Mutating an antibody Fv against a Morganellaceae transcriptional regulator

The target was a helix-turn-helix transcriptional regulator from Morganellaceae: MMNPSIANNSLSTSLFKTIEQVNYNDTRYILIDMKKITQLIGMTDKWVYSLIQKQAFPKPIKMGRSSRWRLSDIEQWIDGQASAD

The starting Fv, numbered sequentially along each chain, was: VH: EVQLVESGPALVKPTQTLTLTCSFSGFPKNPFVEDFSWIRQPPGKALEWLALILTLGKNEYITYSSSLKTRLTISKDTSKSQVVLTMTNMDPVDTATYYCARAILKFSTRTFYFDLWGRGTLVTVSS VL: QPVLTQPPSASGTPGQRVTISCSGSSSNIGSFAVSWYQQVPGTAPKLLIYGNDKRASGVPDRFSGSKSATSASLAISGLQSEDEADYYCAAADDSDDFHGVFGGGTKLTVL

All structures and binding outcomes here were predicted by computation, and none came from an assay.

The first design was VH N59H/Y61M/F107Y. VH Asn59 and Tyr61, in CDR-H2, had hydrogen-bonded to the target backbone around Leu40, while VH Phe107, in CDR-H3, lay against target Leu15, Glu75 and Ile78. Basically, the trio pushed predicted binding sharply downward. No reliable pose emerged. Methionine cannot replace tyrosine's hydroxyl bond, but any of the three could have been responsible.

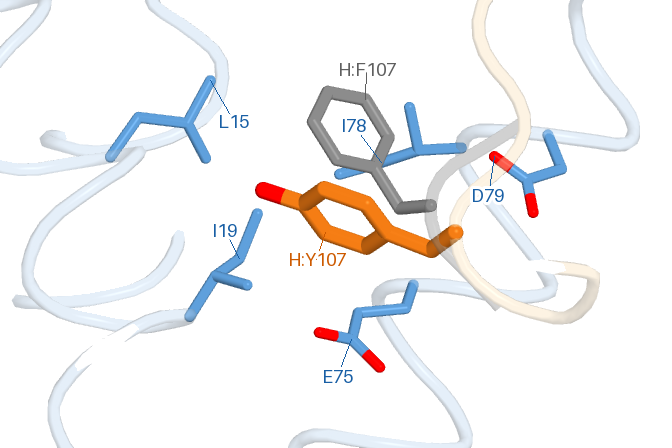
VH F107Y overlaid on the earlier pose, with the old side chain gray, the new one orange, and target residues including Leu15 and Ile78 blue. Here and below, any dashes link polar atoms that lie close in one sampled model; the text follows the consensus of the predictions, so the two can differ.

The starting Fv, still the working design, next received VH P28N/N59L. VH Pro28 had grazed target Ser83, and VH Asn59 had bonded to the backbone of target Gln39 and Leu40. The prediction for this pair was a major setback. The complex could not be modelled with confidence. Leucine has no polar side-chain group, which may have left those backbone atoms unpartnered.

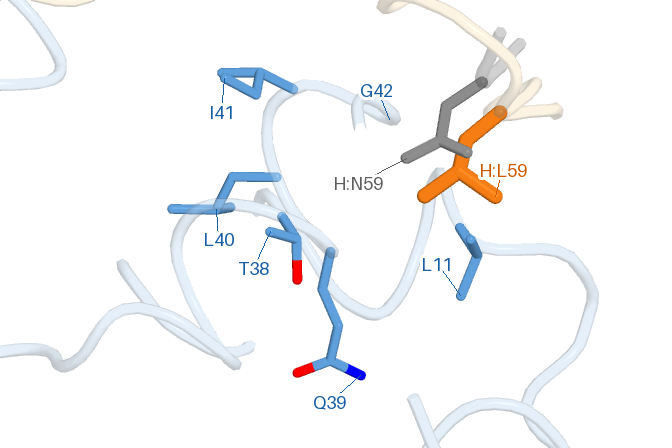
VH N59L near target Gln39, Leu40 and Gly42.

VH L56F with VL F98Q changed two hydrophobic contacts, VH Leu56 against target Ile41 and VL Phe98 against target Phe16. The predicted binding outlook was negative. The pose was uncertain, so crowding by phenylalanine and the loss of an aromatic partner were only possibilities.

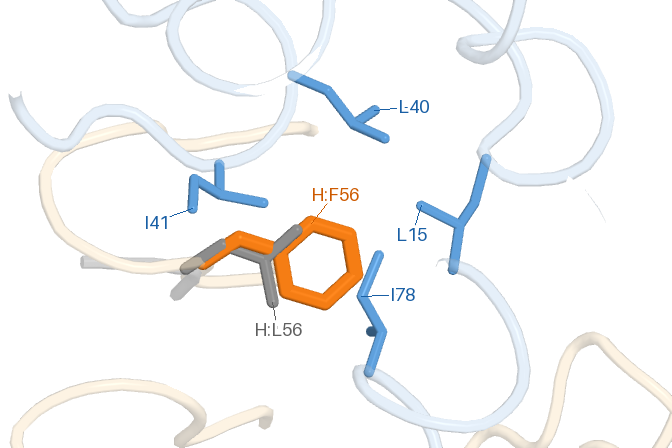
VH L56F near target Leu40, Ile41 and Ile78.

VH V33W/N59S enlarged a residue touching target Ala82 and Ser83 and shortened the asparagine bonded to the target backbone. Basically, modelled binding fell steeply. No dependable pose resulted. Tryptophan may have been too bulky, or serine too short.

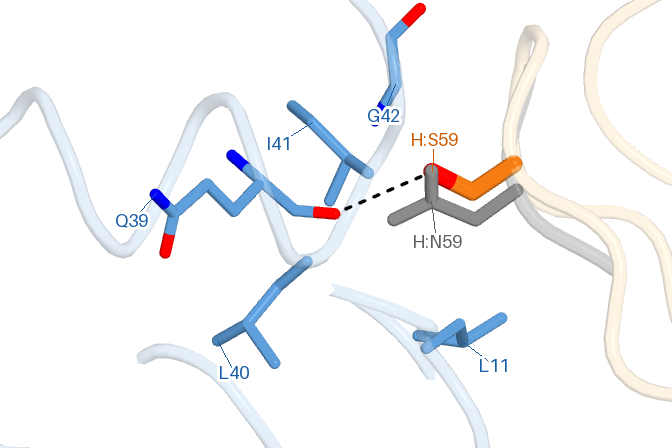
VH N59S near target Gln39 and Leu40.

Next came VH Y61R/R102V/S108P. VH Tyr61 had contacted target Leu11, Ser12, Leu15 and Leu40, VH Arg102 had no steady partner, and VH Ser108 bonded to target Asp79 through both backbone and side chain. In summary, the prediction was a large setback. The Fv could not be placed reliably. Proline lacks both the backbone NH and the hydroxyl of serine, one plausible cause.

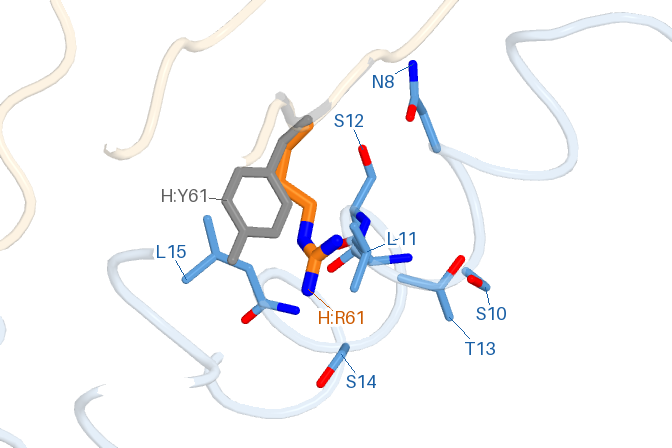
VH Y61R overlaid on the earlier pose near target Leu11, Ser12 and Leu15.

VH N59D/L105S altered the asparagine bonded to target Gln39 and Leu40, plus a leucine brushing target Asp79. The computed outlook was strongly negative, with no trustworthy pose. Aspartate resembles asparagine in shape but cannot donate hydrogen bonds to backbone carbonyls, which may have mattered.

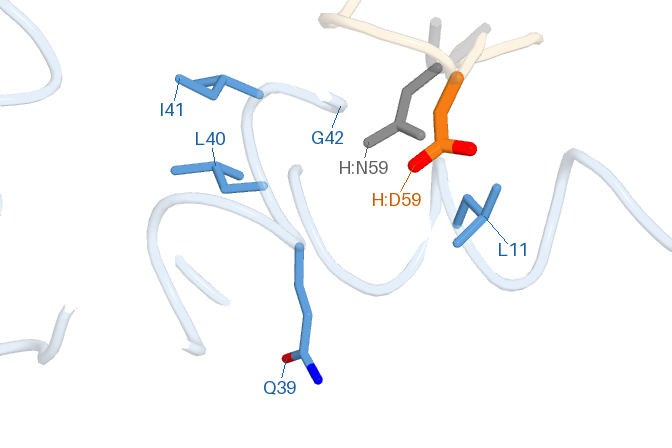
VH N59D overlaid on the earlier pose near target Gln39 and Leu40.

VH K58R was paired with VL D97T. VH Lys58 had made a backbone-to-backbone bond with target Gly42, and VL Asp97 had skimmed target Asn9. Basically, the pair pushed predicted binding upward and became the working design. In a shifted pose, VH Arg58 bonded to the backbone of target Ile41 and Gly42 and lay along Gly42 and Met43. VL Thr97 only brushed the target, so arginine's broader contact was a plausible, unisolated explanation.

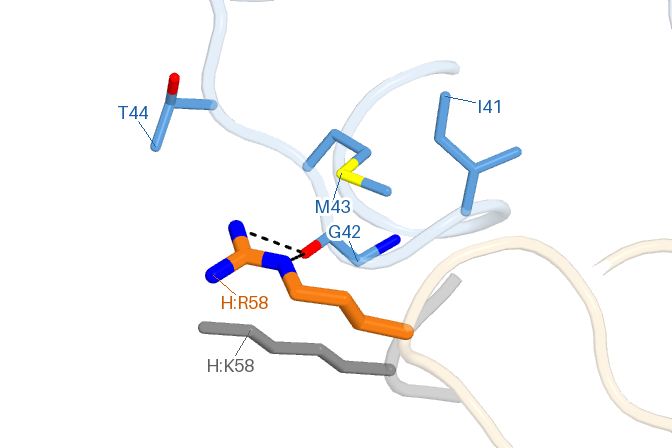
VH K58R near target Ile41, Gly42 and Met43.

VH I104V/S108R changed an isoleucine without steady contacts and the serine that bonded to target Asp79 beside Glu75 and Gln76. The modelled result was a severe setback. No convincing pose was found. Although arginine complements acidic residues, it may not have fitted where serine sat.

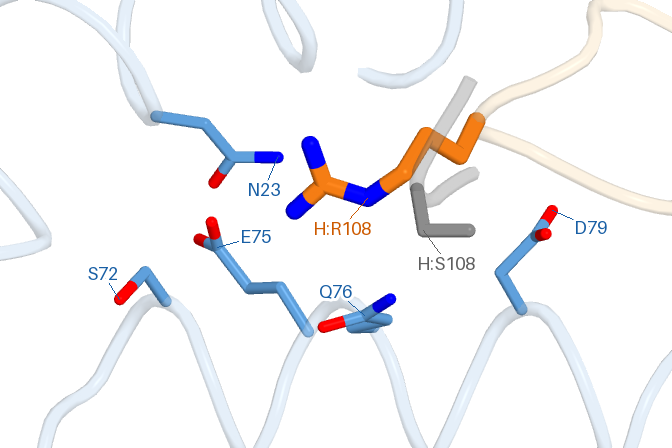
VH S108R near target Glu75, Gln76 and Asp79.

In VH F107K/T111I/Y113G, the phenylalanine had nestled among target Leu15, Phe16, Glu75 and Ile78, the threonine had no stable contact, and the tyrosine touched target Asp85. The predicted outlook was very poor, and the pose unresolved. Lysine probably suited that largely hydrophobic patch badly, while glycine may have loosened the loop.

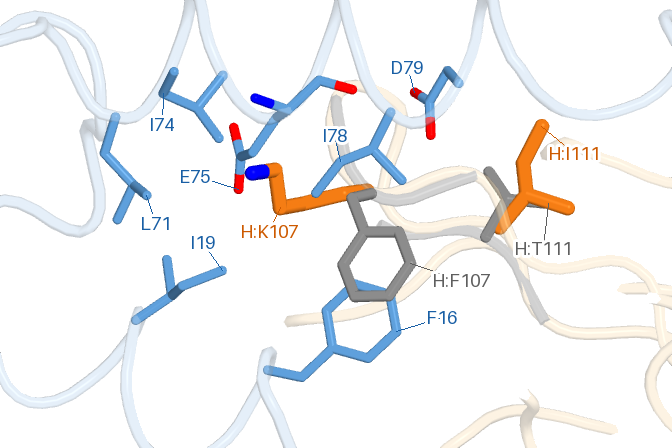
VH F107K/T111I overlaid on the earlier pose near target Phe16, Glu75 and Ile78.

VH R58L with VL T97S replaced the arginine along target Ile41 to Met43 and the threonine grazing target Leu11 and Thr13. Basically, computed binding rose, and both mutations entered the working design. VH Leu58 touched only target Gly42, VL Ser97 had no steady partner, and VL Asp94 gained contact with target Lys17. The mutated residues' own contacts did not explain the gain.

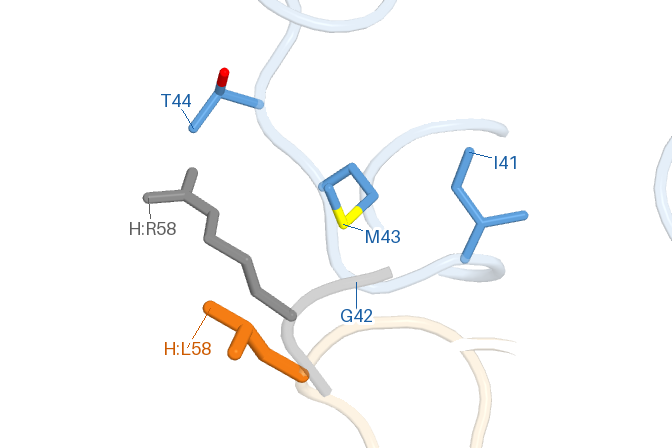
VH R58L near target Gly42 and Met43.

VH D35V/L58R/K106R followed. VH Asp35 had no steady target contact, VH Leu58 touched target Gly42, and VH Lys106 rested against target Asp79. The prediction was a large improvement, making this the working design. The pose shifted, and VH Arg58 regained target Ile41 and Met43, while VH Phe32 left target Trp47. VH Arg106 stayed against Asp79, a suitable charge partner. VH Val35 made no steady contact but might have reshaped CDR-H1. No single mutation could be credited.

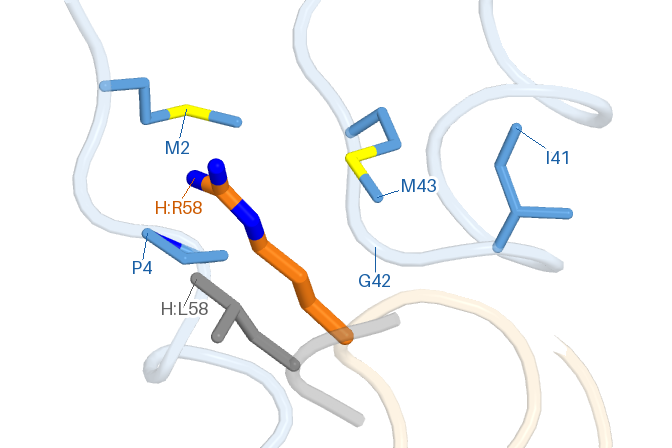
VH L58R near target Ile41, Gly42 and Met43, with the old binder overlaid on the new pose.

VH Y61D/R110V removed a tyrosine that touched target Leu11 and bonded to Leu40, and an arginine lying against target Phe16 and Tyr24. The binding outlook was predicted to be negative. The pose moved, VH Asp61 touched target Ser14 instead, and VH Val110 lost steady contact. The shorter side chains apparently could not reach the old partners.

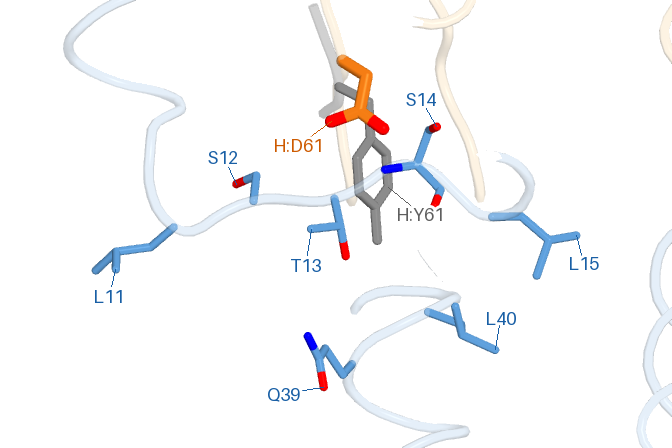
VH Y61D near target Leu11, Ser14 and Leu40.

VH F32I/R58L/R106K changed the ring against target Ile41, Trp77 and Gln81, and the arginines at target Gly42 and Asp79. Basically, predicted binding dropped a long way. In a shifted pose, VH Leu58 and Lys106 kept the arginines' partners, but VH Ile32 exchanged target Ile41 for Trp47, and VH Ser108 lost target Glu75 and Gln76. The missing ring was a reasonable suspect, though the two reversions may have contributed.

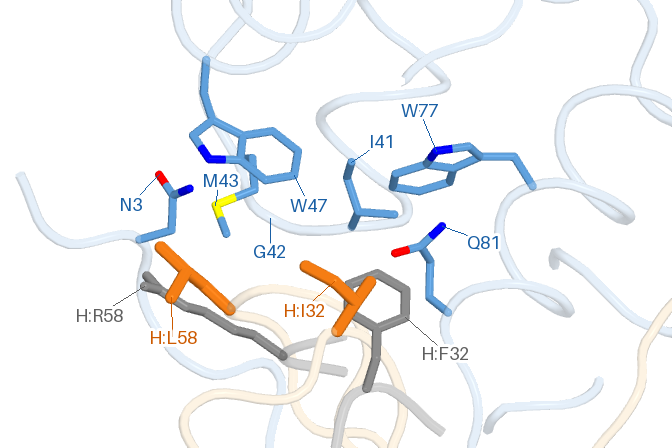
VH F32I/R58L near target Ile41, Gly42, Trp47 and Trp77.

VH R110H was combined with VL S31F/F98L. VH Arg110 had contacted target Phe16 and Tyr24, VL Ser31 had no steady partner, and VL Phe98 skimmed target Ser14 to Phe16. The computed change was neutral, and the working design stayed. VH His110 only grazed target Tyr24 and Asn25, but VL Phe31 met Tyr24 and VL Leu98 met Phe16, perhaps compensating.

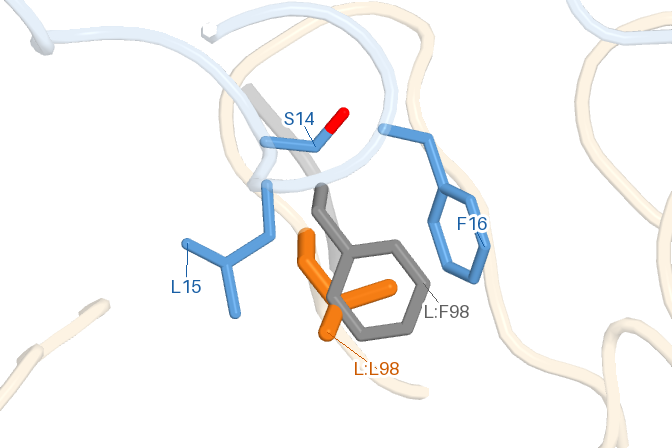
VL F98L near target Ser14, Leu15 and Phe16.

VH L56F/Y61W enlarged the leucine against target Leu40, Ile41 and Ile78 and the tyrosine at target Leu11 and Leu40. The predicted outlook was strongly negative. VH Phe56 kept leucine's partners, while VH Trp61 retained Leu11 but lost the Leu40 bond. VH Asn59 and Ser108 also lost contacts, suggesting that the extra bulk disturbed the fit.

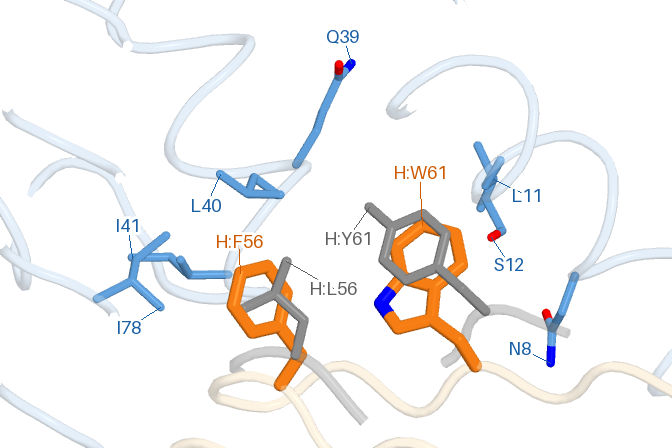
VH L56F/Y61W near target Leu11, Leu40, Ile41 and Ile78.

The best design carried VH D35V/K58R/K106R and VL D97S. It had a confidently modelled interface and was predicted to bind far better than the starting Fv: VH: EVQLVESGPALVKPTQTLTLTCSFSGFPKNPFVEVFSWIRQPPGKALEWLALILTLGRNEYITYSSSLKTRLTISKDTSKSQVVLTMTNMDPVDTATYYCARAILRFSTRTFYFDLWGRGTLVTVSS VL: QPVLTQPPSASGTPGQRVTISCSGSSSNIGSFAVSWYQQVPGTAPKLLIYGNDKRASGVPDRFSGSKSATSASLAISGLQSEDEADYYCAAADDSDSFHGVFGGGTKLTVL

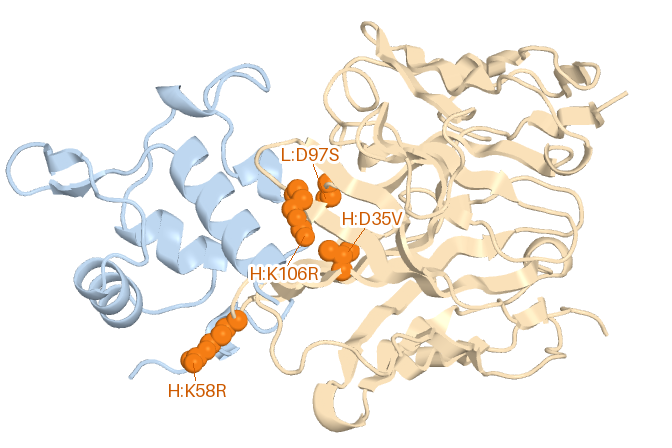
The final complex, with the target pale blue, the binder pale orange, and side chains differing from the start as orange spheres.

The predictions favored hydrophobic side chains on the target's nonpolar surface: VH Phe32 at Ile41 and Trp77, VH Leu56 at Leu40, Ile41 and Ile78, and VH Phe107 at Leu15, Phe16 and Ile78. They also favored hydrogen bonds from VH Asn59 and Tyr61 to the target backbone around Leu40, and a small polar VH Ser108 with a basic VH Arg106 at target Asp79. VH Arg58 lay along target Gly42 and Met43, though leucine there also appeared in an improved design. At the edge, VH Arg110 covered target Phe16 and Tyr24, and VL Asp94 and Asp96 made backbone bonds to target Lys17.

The predictions argued against enlarging VH Leu56 or replacing VH Phe32, Asn59, Tyr61, Phe107 or Ser108. Because every mutation came with others, these were patterns across designs, strongest for the repeatedly varied VH Asn59 and Tyr61.